# Reading a nanobody interface with a Bacillus acetyltransferase

The target is a GNAT-family acetyltransferase from Bacillus.

Target sequence: MYIVKANVNDATELARVHVDSWRETYEGIMPKEVLDKKSYKKREGLWRKILQEQHSHVYVAKTVDGKIIGFADGGKERTGSYGYDGELYAIYILKEYQRNQLGKRLLKAVAVDLYENGCYSMLVWVVASNPSKYFYEALQGSFVDKKQIEELHVEETAYGWKDIKTLLK

Starting nanobody (both chains are numbered sequentially): QVQLAESGGGLVQPGGSLRLSCSASGGFSRFYYEGWYRQAPGKQRELVASISLSPLQKTNYADSVKGRFTISRDNVEKRVYLEMNNLKPEDTAVYYCNALGIYGDYWGQGTQVTVSS

Computed backbone of the complex, before any changes:
Amino acid sequence: MYIVKANVNDATELARVHVDSWRETYEGIMPKEVLDKKSYKKREGLWRKILQEQHSHVYVAKTVDGKIIGFADGGKERTGSYGYDGELYAIYILKEYQRNQLGKRLLKAVAVDLYENGCYSMLVWVVASNPSKYFYEALQGSFVDKKQIEELHVEETAYGWKDIKTLLK
Amino acid sequence: QVQLAESGGGLVQPGGSLRLSCSASGGFSRFYYEGWYRQAPGKQRELVASISLSPLQKTNYADSVKGRFTISRDNVEKRVYLEMNNLKPEDTAVYYCNALGIYGDYWGQGTQVTVSS
């Protein structure tokens, strides 16, 4: 498996991974009606726009056959409220392929790109009941904030790294 | 149940101005993009303006509205605005607020803008 920067031709596969991984991750956590609203076509539209306009730094994980099985993206921190330069916007990996520290490798690719573009700290938001929050804690992420997302019936927790170089090691 | 709520539509004479406003009811506000689309009767919904949710607030406009319309976002109020100047009859449409996020796309119910002499 290898990690490369995405391009606009990856939008369809990104959408598939996003929808499929989202459903695998949030089954039993979010209401079924929220999960059923996910649309491959709408997600393809989003990723095509992001990739065409280069609004975020998008990395994909590929099998040796070139199949996309995971992705992450990040950019400048969007709220301006927490004193962090950068933000991991999303990270998703199909359950079948969650091995070989692929999550850490994807996060590192985004963090390196953020660092090279002048971001020296990083924030991430995660659904509090998502087991992947332990992944950020294991990477020495510090608690920053939490808030309720009423429409998804979940709480989000923010983790931060004041020194992004912690993630580059 | 997250809804985007538009306001500021109405009837205006050619050459006139309107300011549309949009806010989200709900907890999620970390979108990739916010923006405005419009749909005239019998036509497809088209992008009018978008703004990226970043410190740079990068904007994009349809060619037909460049120089006349301005999109902006108030990050404190979490409101998106569309200032529409020098309005023309061809700007007549239902205007929809839109937000594109990692958890889904959000749309308002629309506000009518009518430009007529």

All structures here are computer models, and every effect on binding is predicted from them rather than measured.

## CDR2 and CDR3

Q: The binder's S54, in CDR2, has no stable target contact. What does S54I do?

A: It comes out behind in the prediction. Isoleucine reaches target H55, S56 and Y89, but binder R30 loses its salt bridge to target E87, and binder L100 leaves target L46. Those losses may outweigh the gain.

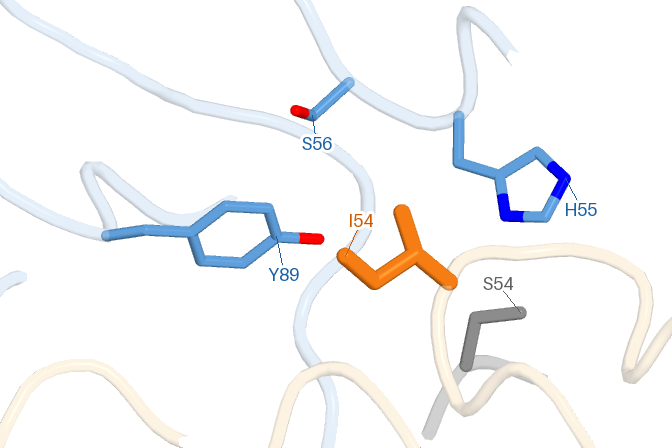
S54I beside target H55, S56 and Y89, with the old side chain gray, the new orange and the target blue. Only one of the repeated predictions is pictured each time, with dashes for its possible hydrogen bonds; the text counts only contacts that most of the models share.

Q: In CDR3, binder G101 makes a backbone hydrogen bond with target R43. Binder Y103 lies against target W22 and L152, hydrogen-bonds to E156 and makes a backbone bond with K38. What about G101S with Y103E?

A: The pair is predicted to bind far worse. No reliable pose emerges, so contacts cannot explain why.

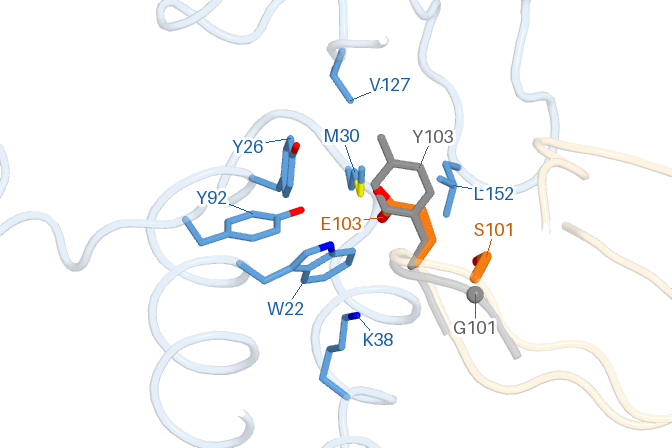
G101S and Y103E overlaid on the earlier pose, near target W22, K38 and L152.

Q: Binder P55, in CDR2, rests against target K76. How does P55N fare?

A: It comes out ahead in the prediction and becomes the running best. Asparagine finds no lasting partner, but binder S52 and S54 now hydrogen-bond to target H55, and binder L53 meets target R78. Removing the rigid proline probably lets its neighbours settle.

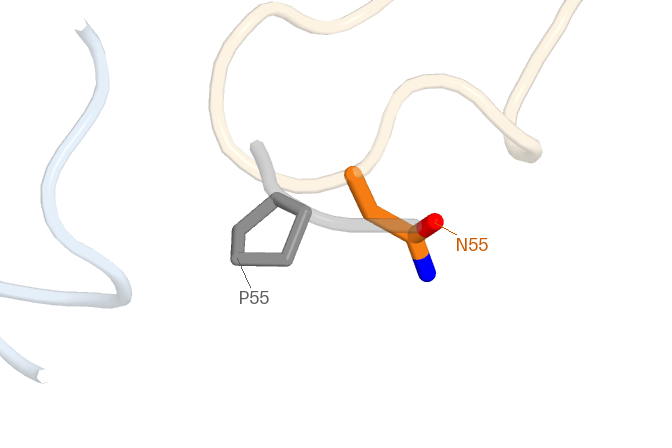
P55N, with the old binder overlaid on the new pose.

Q: What if Y103E alone replaces the binder's ring beside target W22, L152 and E156?

A: Predicted binding is far worse. The pose shifts, and glutamate forms salt bridges with target K38 and R43, which apparently cannot replace the tyrosine's packing and hydrogen bonds.

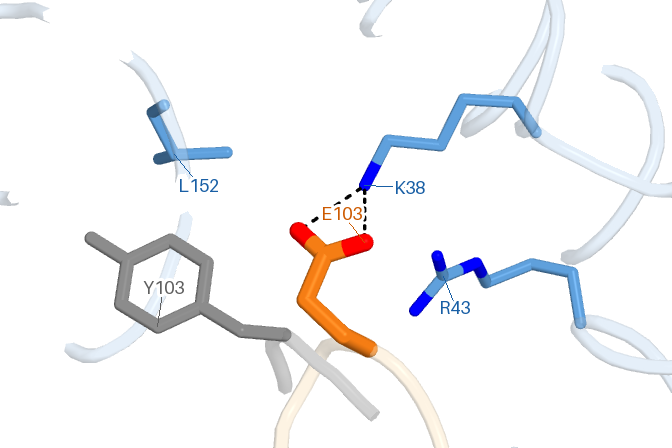
Y103E near target K38, R43 and L152, with the old binder overlaid on the new pose.

## Around the target's R43, I50 and H55

Q: Binder Y32, in CDR1, touches target L46, I50, H55 and Y89 and hydrogen-bonds to D73. What follows from Y32R?

A: The design falls far behind in the prediction. Arginine forms a salt bridge with target D73, but leaves L46, and binder positions 32, 33 and 52 all lose target H55. The charge pair seems insufficient to replace a ring in this largely hydrophobic patch.

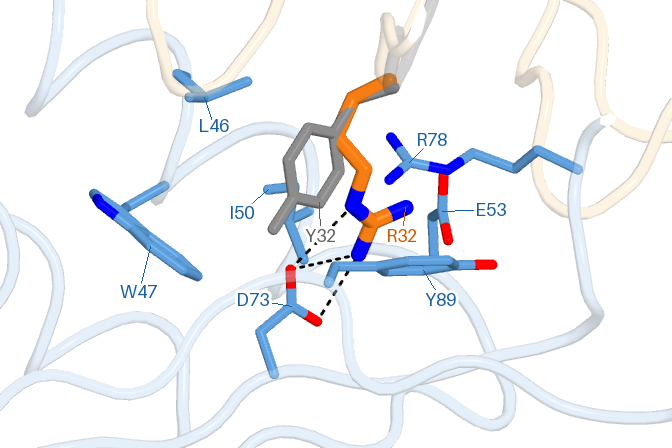
Y32R among target L46, I50, D73 and Y89.

Q: Binder S52, in CDR2, hydrogen-bonds to target H55. What does S52D change?

A: It is predicted to bind far worse. Aspartate keeps that bond but sits near target E53, suggesting charge repulsion. Binder S54 also loses its bond to the backbone of target H55.

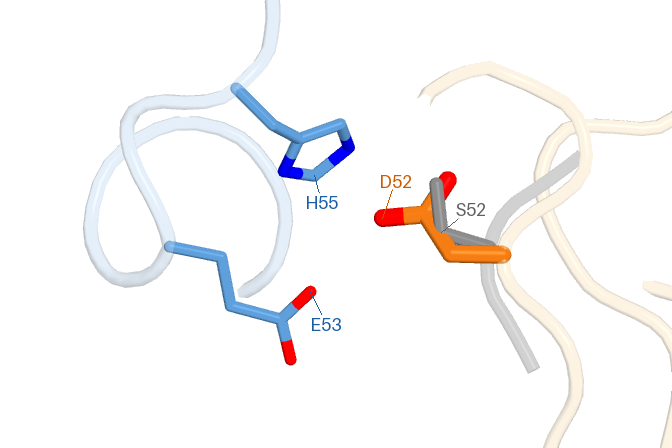
S52D beside target E53 and H55.

Q: Binder Y33, in CDR1, touches target K49 and H55 and hydrogen-bonds to E53. Binder I102, in CDR3, touches target H18 and A90, with backbone bonds to H18 and K38. What about Y33F with I102Y?

A: The prediction is about level, so neither edit is kept. Phenylalanine trades target E53 for L46 and I50, while the new tyrosine hydrogen-bonds to target Y92. Gains and losses may cancel.

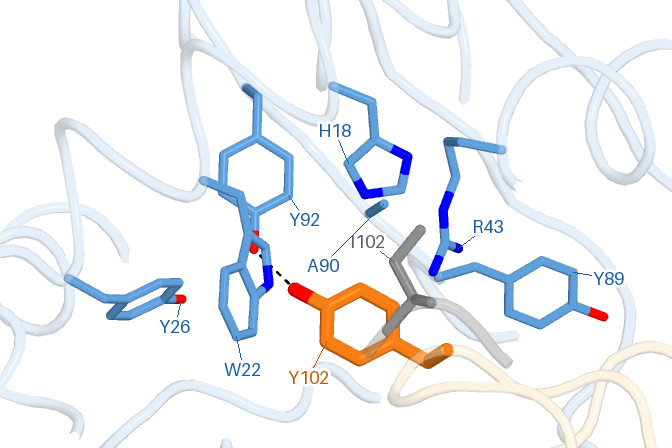
I102Y near target H18, R43, A90 and Y92.

Q: Binder D105, in CDR3, forms a salt bridge with target R43. Where does D105V lead?

A: It lands far behind in the prediction. Valine makes no lasting contact, so the lost charge pair is the likely cause.

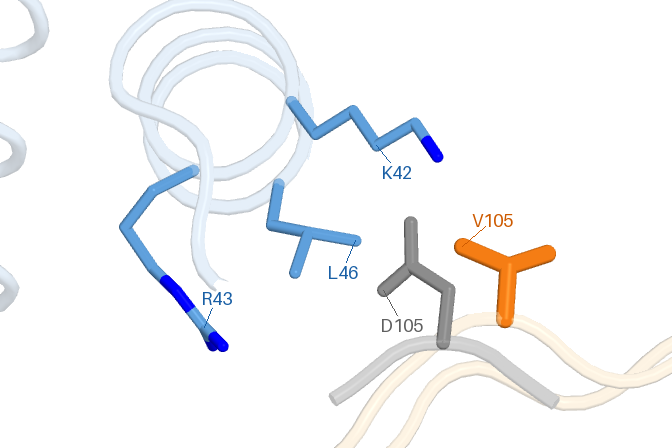
D105V near target K42, R43 and L46.

Q: Binder S54 now hydrogen-bonds to target H55 and touches Y89, while binder I102 still meets target H18 and A90. How do S54I and I102Y fare together?

A: They are predicted to bind far worse. Isoleucine keeps the packing but loses serine's hydrogen bonds, and tyrosine lies against target H18, W47 and A90. The first trial casts suspicion on S54I, though this one cannot separate the edits.

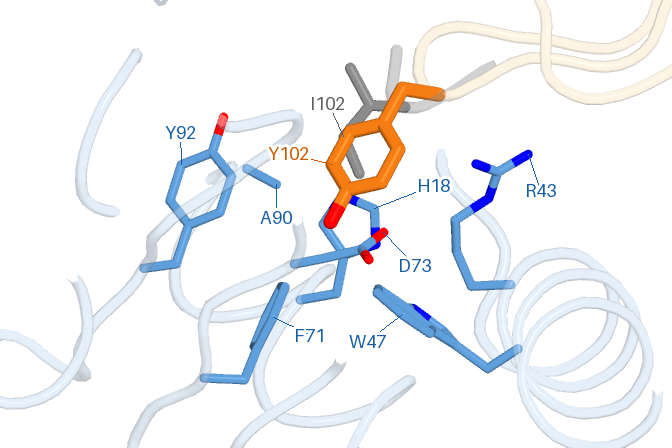
I102Y among target H18, R43, W47 and A90.

Q: Binder Y32 holds target D73 and the L46/I50 patch, and binder I102 sits by target H18 and A90. What happens when Y32R accompanies I102Y?

A: The pair is predicted to bind better, and both edits join P55N in the running best. Binder Y102 hydrogen-bonds to target D73 and nestles among H18, L46, W47, I50, Y89 and A90. Binder R32 forms its salt bridge with target E53. Since Y32R alone falls far behind, the new tyrosine plausibly takes over the old one's role.

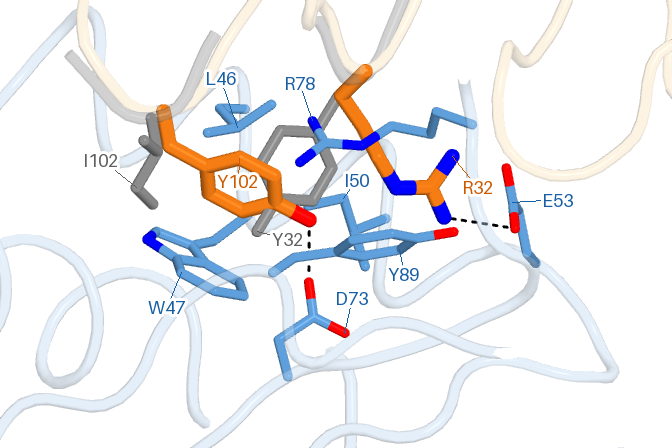
Y32R and I102Y among target W47, I50, E53, D73 and Y89.

## CDR3 and the interface rim

Q: Binder Q57, in CDR2, has no regular partner, and binder Y103 still meets target W22, K38, L152 and E156. What about Q57R with Y103E?

A: The prediction hardly moves, and the running best stands. Arginine finds no partner either. Glutamate retains target W22, L152 and the K38 backbone bond and adds a K38 salt bridge, perhaps preserving enough of tyrosine's role.

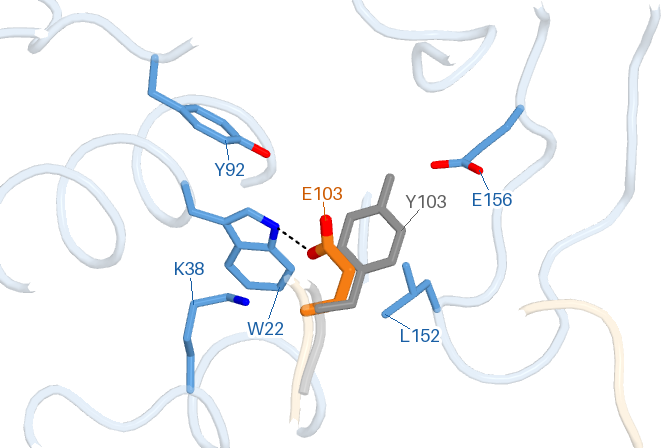
Y103E beside target W22, K38 and L152.

Q: Binder K58, in CDR2, grazes target E53, Q54 and H55. What if Y103E, replacing that same tyrosine, comes with K58S?

A: This combination comes out far behind in the prediction. Serine has no stable contact, and glutamate keeps only target L152. Losing target W22 and K38 may explain the difference from the previous trial.

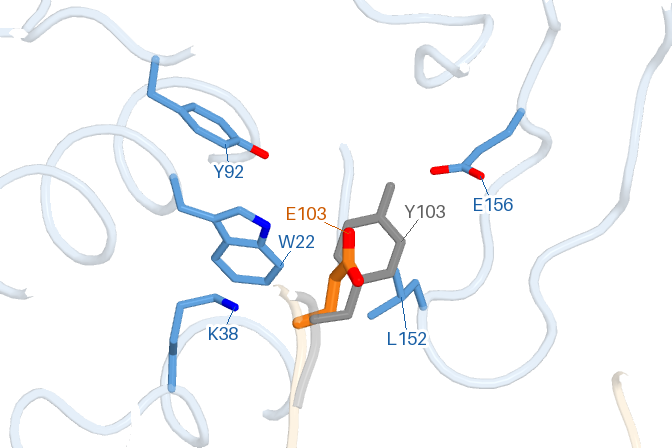
Y103E with target W22, K38, L152 and E156.

Q: Binder F28, in CDR1, leans on target I149. How does F28N fare with K58S, which removes the light contacts around target Q54?

A: Predicted binding is about the same, and neither edit is carried forward. Asparagine brushes target I149 and E156, and serine skims E53. Neither original side chain appears essential.

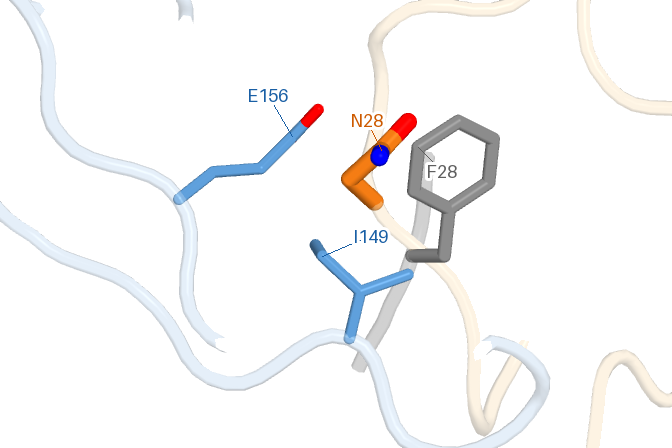
F28N near target I149 and E156.

Q: Binder L53, in CDR2, now only brushes target R78, and binder G104, in CDR3, grazes target R43. What do L53D and G104D do?

A: Together they are predicted to bind worse. Binder D104 gains a salt bridge with target K42 and binder D53 skims target Y89, but binder R32 loses its bridge to target E53. That loss may contribute, though neither edit can be singled out.

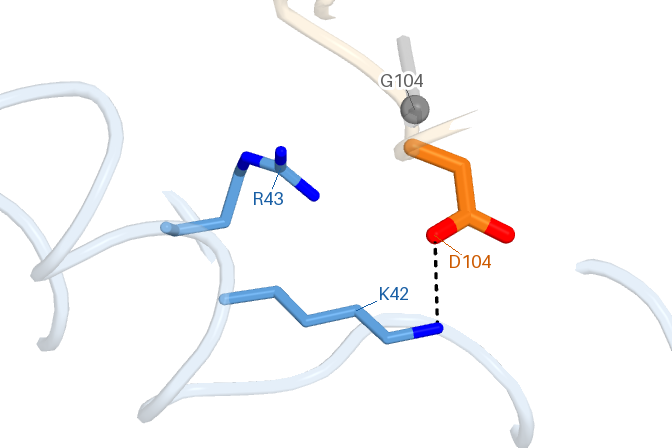
G104D beside target K42 and R43.

Q: Binder G26, in CDR1, lacks a stable contact, while binder S50, in CDR2, hydrogen-bonds to target K49. What about G26N with S50G?

A: The prediction is roughly a tie, leaving the running best unchanged. Asparagine just reaches target E151, and the bond to target K49 disappears, suggesting it is dispensable.

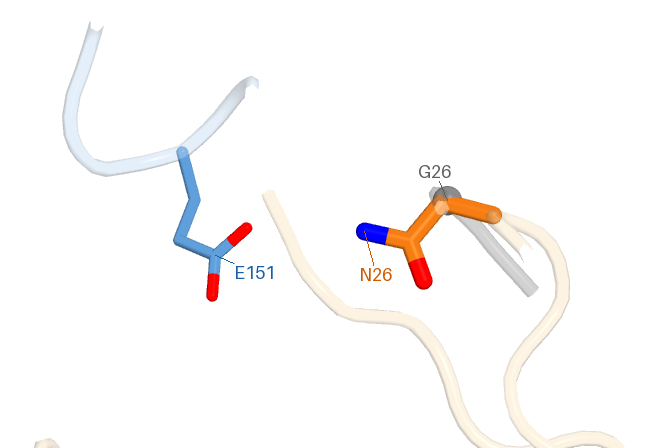
G26N near target E151.

Q: Binder G101 retains its backbone bond with target R43, and binder Y103 its contacts with target W22, K38, L152 and E156. How do G101S and Y103E fare on this running best?

A: They come out about even in the prediction and are not kept. Serine grazes target R43 and L46, while glutamate holds W22 and L152, with backbone bonds to K38 and R43. The same pair falls far behind on the starting design, so the retained edits may steady CDR3.

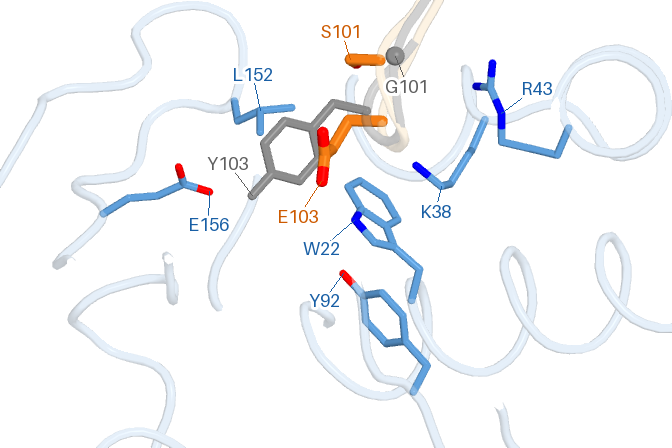
G101S and Y103E near target W22, K38, R43 and L152.

## The whole interface

The overall best carries Y32R, P55N and I102Y and is predicted to bind far better than the start.

Its sequence: QVQLAESGGGLVQPGGSLRLSCSASGGFSRFRYEGWYRQAPGKQRELVASISLSNLQKTNYADSVKGRFTISRDNVEKRVYLEMNNLKPEDTAVYYCNALGYYGDYWGQGTQVTVSS

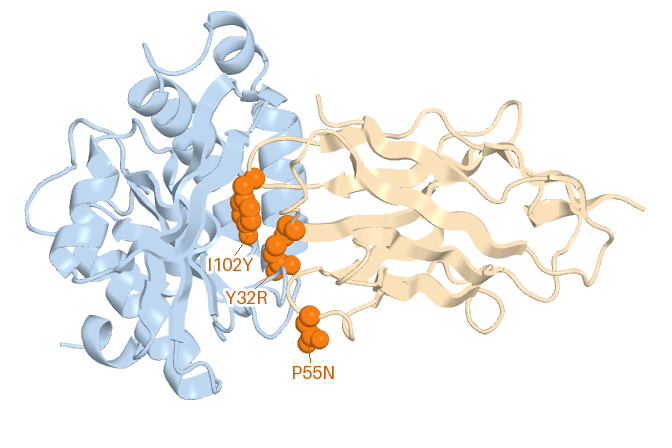
The final complex, with the target pale blue, the binder pale orange and the changed side chains as orange spheres.

The predictions favor a binder tyrosine that covers target L46, I50 and Y89 while hydrogen-bonding to D73. It serves best at binder position 102, paired with R32 reaching target E53. In CDR2, they favor asparagine over proline at 55 and small, neutral, polar serines at 52 and 54. In CDR3, they favor acidic D105 opposite target R43, and a residue at 103 that holds target W22, L152 and K38, which tyrosine does more dependably than glutamate.

On the binder, the predictions argue against aspartate at 52, isoleucine at 54, valine at 105, and arginine at 32 without tyrosine at 102. A new salt bridge is no assurance of better predicted binding, especially when it costs aromatic packing.